# Designing a minibinder against a hemerythrin-like protein

The target was a hemerythrin-like protein from Hexacorallia, possibly a single domain of it. The site combined a nonpolar stretch near the N-terminus with a more polar helical surface.

Target sequence: MGLPPIECPFDIPKPFRHPDLFDKFSNCDPLPIFFLNRWNESFKVFYQNLDDEHRGLFDVVFDVDAKRGDAGAVSKAASAFKGHFTTEEAEMKKGVDAGKLDGAHYKGHCTAHNKFLELFGSFGNNLGDDEINYSMKWLVNHIKSTDFHYKGKLIQ

The starting binder had 78 residues and three helices: QEELPSKKEMLDFHLELFKKSEELMHKAGKNDDDESYEKASFARGYAVMSIELVVEDEEEAEELIEEAYKEAKKRLKQ

Computed backbone of the complex, before any changes:
């Protein structure tokens, strides 16, 4: 059973591709684990609780990679994702209720969370390169695209 | 070809990619099209990161992205 493709729906001509980014988000070739991003300041959404939780998500995924086959590491990562999504969805709902955040984006955001949790849960306890690489690609893109949509639009 | 895009050409391309991706995310979200939503989100995130690498100034990147977001919203109302 294959992982869902991470595909761009638009043509990006080769000269416009950033080599460090495009190869990480293409499913044409698997990316080496050693090129996965760590949390850094460019990931900030500028809500301290959410930024702290985002940093924690990178940490738990790296821990799963460092401790392959460890059910405890996998369970900790799953719990961290679920806890973060619960917090983030509650903050976003407040923004939607206040008329600051678009409800269509809120729904799409929550759907993306549920689909990832189901997928991550389906990996079992022995994640290989493909599962770890996919999870990191998902996390990087989710923060930089989906979460960035709520910057400046939450009630805190 | 043999010529690499200029900094301005790279920036303009990825700002347009951002706007197209934002438009598709919005339309996909309204239509409950989860597959298109996820694909557009990938392209949008790629555009954001590419813009950040091109300008190398977080405040400038933020301003350009916010302006592109406003333009994408304007396009959706047409």
């Amino acid at each position: 059973m294959g992982l869902p493709p991470i595909e761009c729906p638009f043509d990006i001509p080769k000269p416009f591709r950033h080599p460090d980014l495009f190869d990480k988000f293409s499913n044409c070739d698997p990316l080496p684990i050693f090129f996965l991003n760590r949390w850094n300041e460019s990931f900030k959404v500028f809500y301290q609780n959410l930024d702290d939780e985002h940093r924690g998500l990178f940490d738990v995924v790296f821990d799963v990679d460092a401790k392959r086959g460890d059910a405890g590491a996998v369970s900790k990562a799953a719990s961290a994702f679920k806890g973060h999504f619960t917090t983030e969805e509650a903050e976003m709902k407040k923004g939607v209720d206040a008329g600051k955040l678009d409800g269509a984006h809120y729904k799409g955001h929550c759907t993306a969370h549920n689909k990832f949790l189901e997928l991550f849960g389906s990996f079992g306890n022995n994640l290989g390169d493909d599962e770890i690489n996919y999870s990191m690609k998902w996390l990087v893109n989710h923060i930089k695209s989906t979460d960035f949509h709520y910057k400046g639009k939450l009630i805190q | 070809q043999e010529e690499l895009p200029s900094k301005k050409e790279m920036l303009d391309f990825h700002l347009e990619l951002f706007k197209k991706s934002e438009e598709l995310m919005h339309k996909a979200g309204k239509n409950d099209d989860d597959e298109s939503y996820e694909k557009a989100s990938f392209a949008r995130g790629y555009a954001v990161m590419s813009i950040e690498l091109v300008v190398e100034d977080e405040e400038e990147a933020e301003e350009l992205i916010e302006e592109a977001y406003k333009e994408a919203k304007k396009r959706l109302k047409q």

All structures and binding outcomes here were computed from a model's assessment of the interface, and none was measured.

## The binder's first and second helices

When M25I+M49K was introduced into the starting design, predicted binding weakened sharply, and no reliable pose emerged. Binder Met25, in helix 1, had only grazed target His105 and Ser145, whereas Met49, in helix 2, had rested against target Leu21, Phe25, Val140 and Lys144. Placing a charge in that greasy patch was plausibly costly, though the mutations were not separated.

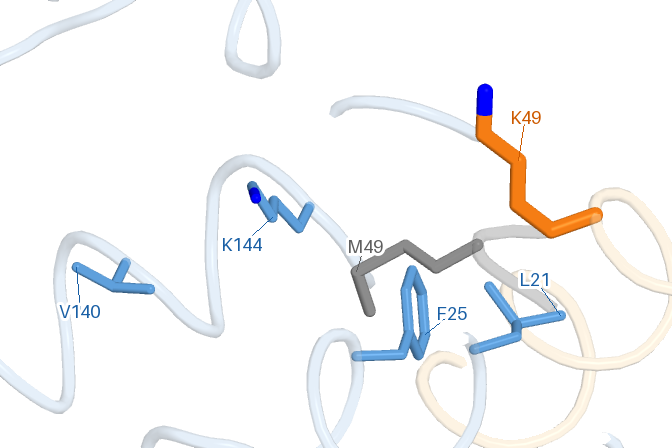
M49K near target Leu21, Phe25, Val140 and Lys144, with the old side chain gray, the new one orange and target residues blue. Here and below, any dashes link polar atoms that lie close in one sampled model; some don't hold up in repeat predictions, and the text doesn't count them.

Against the running best, still the starting design, E22H+Y37L likely lost heavily on binding, again without a dependable pose. Binder Glu22 had hydrogen-bonded to target His105 and His149, while Tyr37 had bonded to the His105 backbone and leaned on Gly108. Leucine has no hydroxyl for such a bond, but either mutation could have been responsible.

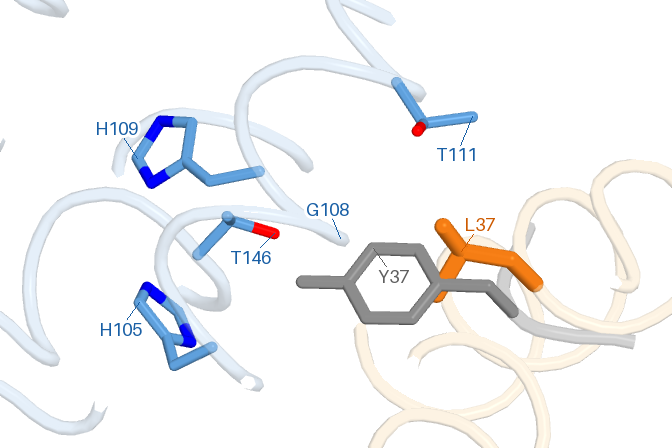
Y37L near target His105, Gly108 and Thr146.

Per the model, H14Y probably boosted affinity, and it became the running best. Like histidine, this helix 1 tyrosine lay against target Phe16 and hydrogen-bonded to its backbone. Binder Tyr46 additionally gained a bond to that backbone and contact with target His18, suggesting that the larger ring helped seat its surroundings.

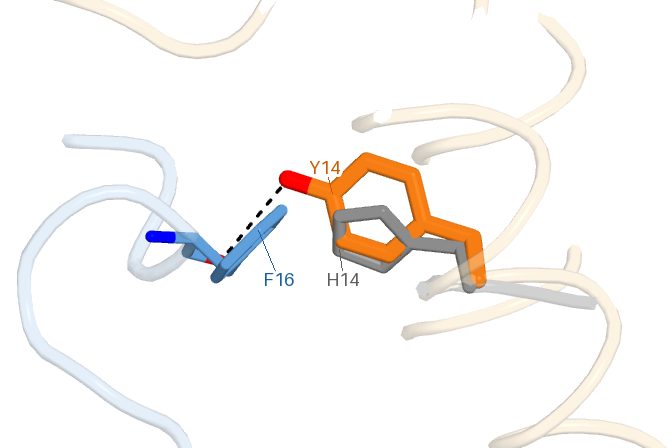
H14Y beside target Phe16.

Swapping in M49R left a much weaker predicted binder. Methionine had reached target Leu21, Phe25, Leu36, Val140 and Lys144, but arginine kept only Leu21, and binder Leu53 lost target Phe35. As with the earlier lysine, a positive charge seemed ill suited to a nonpolar patch bordered by Lys144.

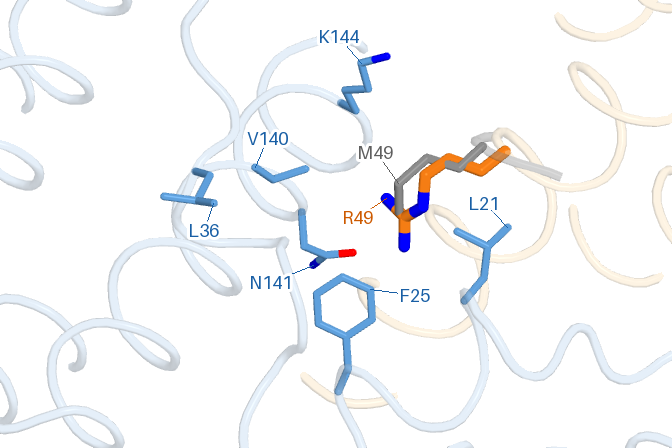
M49R near target Leu21, Phe25, Leu36, Val140 and Lys144.

## The binder's second and third helices

Given R44Y+V54L+E58L, the variant was expected to surpass the running best in binding, and it was carried forward. In helix 2, Tyr44 gave up arginine's hydrogen bond to the target Ser145 backbone but lay across Lys144, Ser145 and His149. In helix 3, Leu58 settled against target Glu41 and Ser42, which glutamate had scarcely reached. Position 54 made no consistent contact either way. Broader packing and removal of an acid near Glu41 may both have helped.

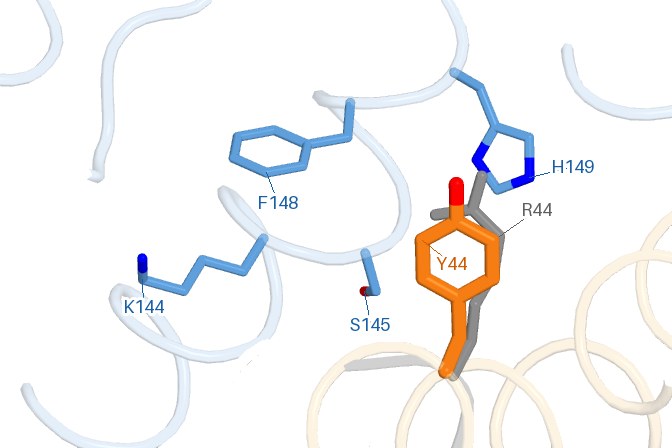
R44Y near target Lys144, Ser145, Phe148 and His149.

When E38M+K70E was introduced, predicted binding improved, making this the running best. Binder position 38 traded a salt bridge with target Lys115 for nonpolar contact with Ala112, while position 70, in helix 3, had no lasting target contact before or after. Binder Asp32 also gained a salt bridge to target Lys107, and Phe42 reached target Phe22. Exposed salt bridges often contribute little, which might explain why the trade was affordable.

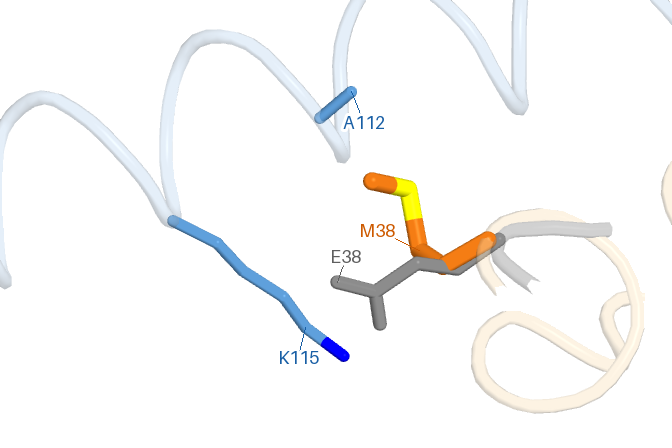
E38M near target Ala112 and Lys115.

Against the running best, H26D+F42M+Y69W likely lost on binding. Binder Asp26 replaced a hydrogen bond to target Asp102 with a like-charge encounter. Met42 touched only target Glu7, abandoning phenylalanine's contacts with Ile6, Cys8, Phe22 and Phe25. Trp69 kept target Lys153 but lost His149. Each was a credible contributor.

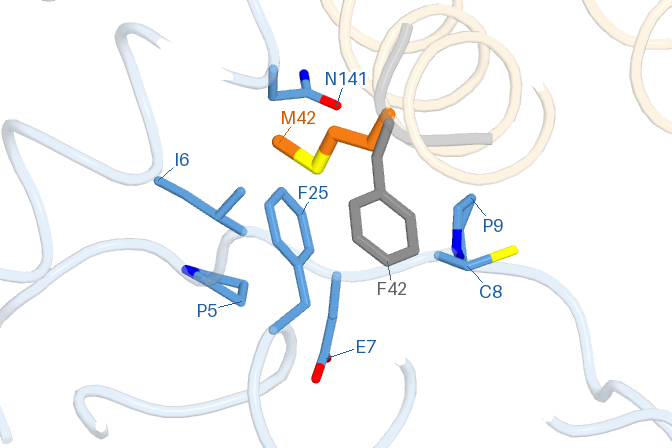
F42M near target Ile6, Glu7, Cys8 and Phe25.

## Around target His105 and Asn141

Per the model, Y37K probably lowered affinity a great deal. Binder Tyr37 had hydrogen-bonded to target His105, including its backbone, and nestled against His105, Gly108 and Thr146. Lysine held none of these, and the binder shifted position. This lone mutation suggested that the ring and hydroxyl together anchored the pose.

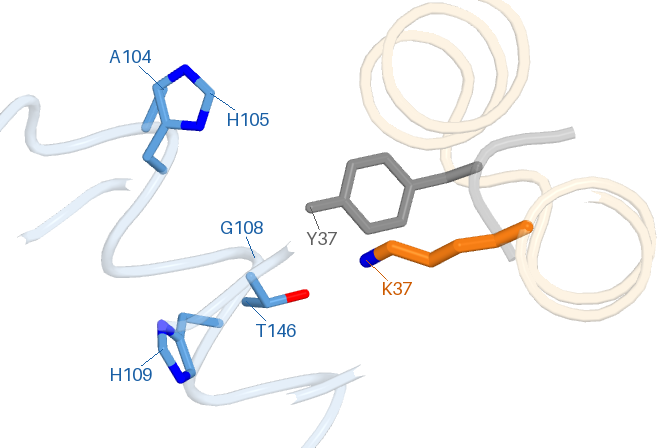
Y37K near target His105, Gly108 and Thr146.

With Y37S+G45T swapped in, the binder ended up weaker in the prediction. Binder Ser37 made no stable contact, presumably being too short to deliver its hydroxyl. Where Gly45 had only skimmed the surface, threonine met target Phe25, Asn141 and Lys144 and hydrogen-bonded to Asn141. Those gains did not rescue the pair, although threonine's own effect remained unknown.

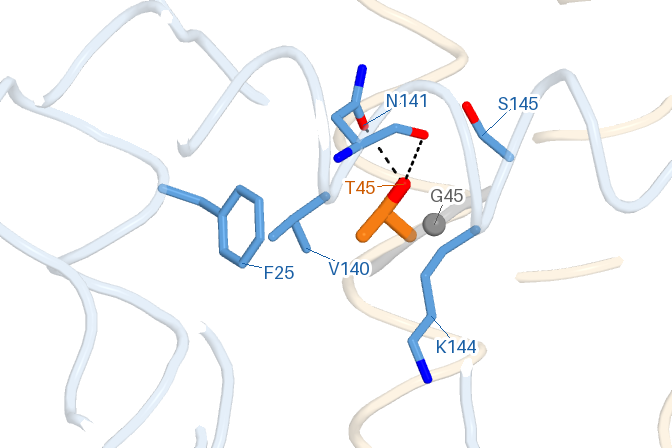
G45T near target Phe25, Asn141 and Lys144.

## The target's N-terminal region and its neighbors

Given Y14F+M25F+L53Y, the variant was expected to fall far short of the running best in binding. Binder Phe14 still touched target Phe16 but, lacking a hydroxyl, lost the backbone bond. Binder Phe25 spread from target His105 onto Ser145, Thr146 and His149, while Tyr37 lost its packing against His105. Tyr53 kept target His18 and Leu21 but lost Phe35. Crowding may have added to the cost of the missing bond.

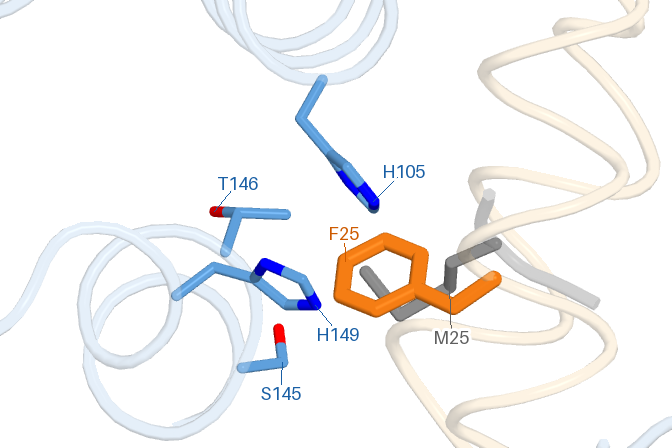
M25F near target His105, Ser145, Thr146 and His149.

When F13I was introduced, predicted binding was essentially unchanged, and the running best was retained. Binder Phe13 had covered target Ile12, Pro13 and Phe16, whereas isoleucine reached only Phe16. Binder Tyr46 also lost its bond to the Phe16 backbone. The contacts did not explain the tie.

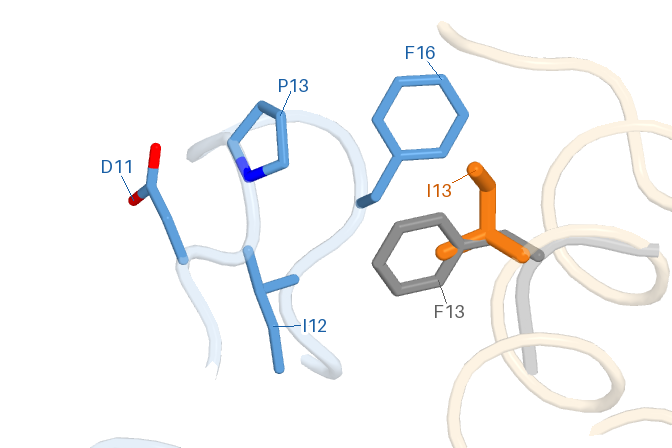
F13I near target Ile12, Pro13 and Phe16.

Against the running best, A40F+M49V likely lost on binding. Binder Phe40 reached target Pro9 and Phe10, where alanine had merely brushed Pro9, but binder Leu24 lost Pro9. Val49 kept target Leu21 and Lys144 while losing Phe25. Position 49 may have needed length as well as nonpolar character, though Phe40 could share the blame.

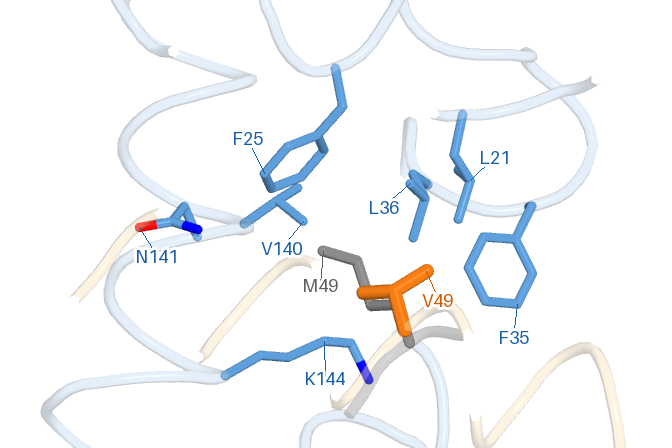
M49V near target Leu21, Phe25 and Lys144.

## Across the polar and nonpolar surfaces

Per the model, Y37Q+G45E+L58E probably cut affinity severely, leaving no trustworthy pose. The variant removed the binder's tyrosine from target His105, put a charge where glycine had sat near target Asn141, and returned an acid to the position facing target Glu41. All were plausible liabilities.

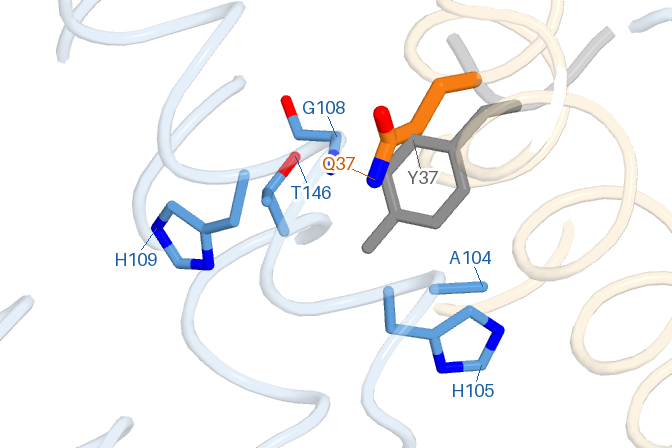
Y37Q near target His105, Gly108 and Thr146.

Swapping in L24N+F42M produced a weaker predicted binder. Binder Leu24 had covered target Pro9 and Phe10, but polar asparagine hardly reached Phe10. Met42 touched target Ile6 and Glu7 while losing Cys8, Phe22 and Phe25. Both variants carrying Met42 lost those aromatic partners, hinting that a ring fitted better.

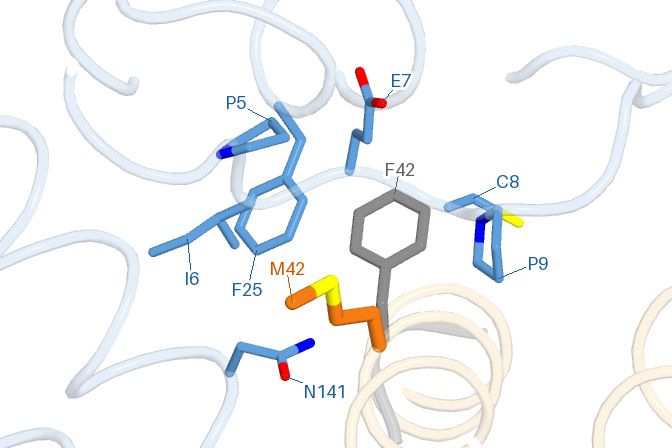
F42M near target Ile6, Glu7, Cys8 and Phe25.

Given E22P+D34N+L58A, binding was expected to fall well below that of the running best. Binder Pro22 removed a like-charge pairing with target Asp102, bonded to His105 through its backbone and touched His149, but proline may have distorted helix 1. Asn34 touched target Thr111 as aspartate had. Ala58 lost target Glu41 and Ser42, and binder Tyr37 lost a hydrogen bond to His105.

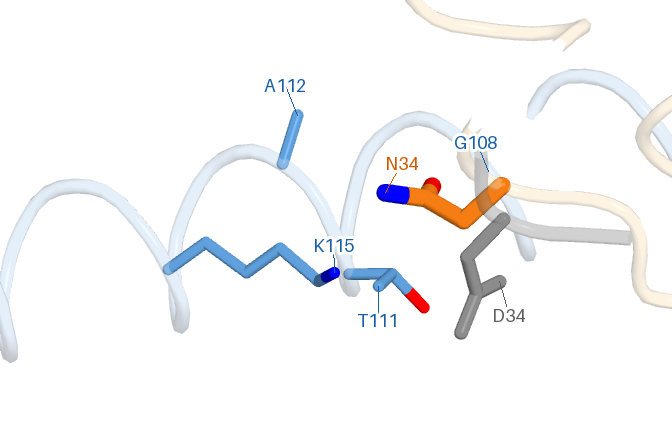
D34N beside target Thr111, Ala112 and Lys115.

When H26S+S41T+E52D was introduced, predicted binding weakened greatly. Binder Ser26 lost histidine's bond to target Asp102. Binder Thr41 kept its backbone bond to target Asn141 and added contact with Thr146, while the shorter Asp52 retained the salt bridge to target Lys144 but lost the accompanying packing. Bonds from binder Tyr37 to His105 and Tyr69 to His149 also dropped out, so small changes may have combined to unsettle this surface.

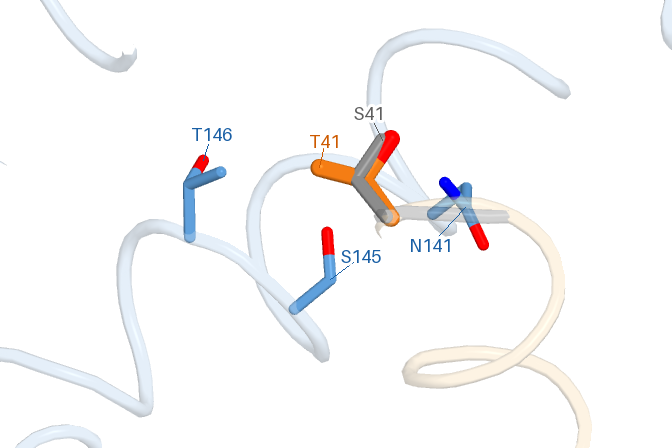
S41T near target Asn141, Ser145 and Thr146.

## What the target wants from a binder

The best design overall carried H14Y+E38M+R44Y+V54L+E58L+K70E. It was predicted to bind far better than the starting design, with a confidently modelled interface.

Final sequence: QEELPSKKEMLDFYLELFKKSEELMHKAGKNDDDESYMKASFAYGYAVMSIELLVEDLEEAEELIEEAYEEAKKRLKQ

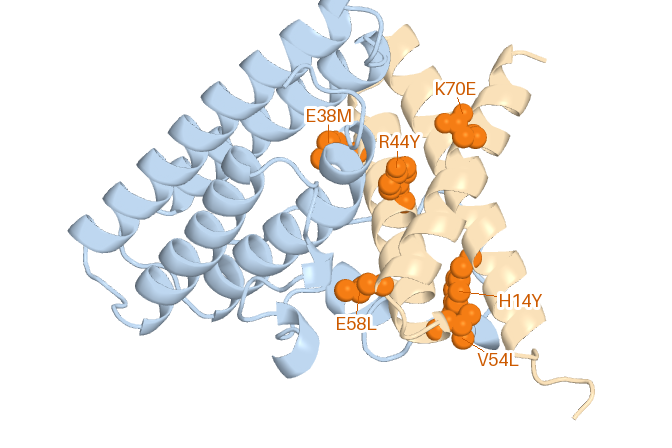
The final complex, with the target pale blue, the binder pale orange and side chains that differ from the start as orange spheres.

The predictions favored binder tyrosines that both packed and hydrogen-bonded: Tyr37 at target His105 and Tyr14 at target Phe16. They also favored a long, uncharged side chain such as Met49 against target Leu21 and Phe25. These preferences had support from single mutations, while position 13 tolerated isoleucine.

Combined mutations more tentatively favored an aromatic Phe42 against target Phe22 and Phe25, Leu24 over target Pro9 and Phe10, and His26 as a partner for target Asp102. Tyr44, Leu58 and Met38 suggested that packing could usefully replace charge at those binder positions.

The predictions argued most clearly against a positive charge at binder position 49 or replacing Tyr37. With less certainty, they discouraged acids facing target Asp102 or Glu41 from positions 26 and 58, and proline within helix 1.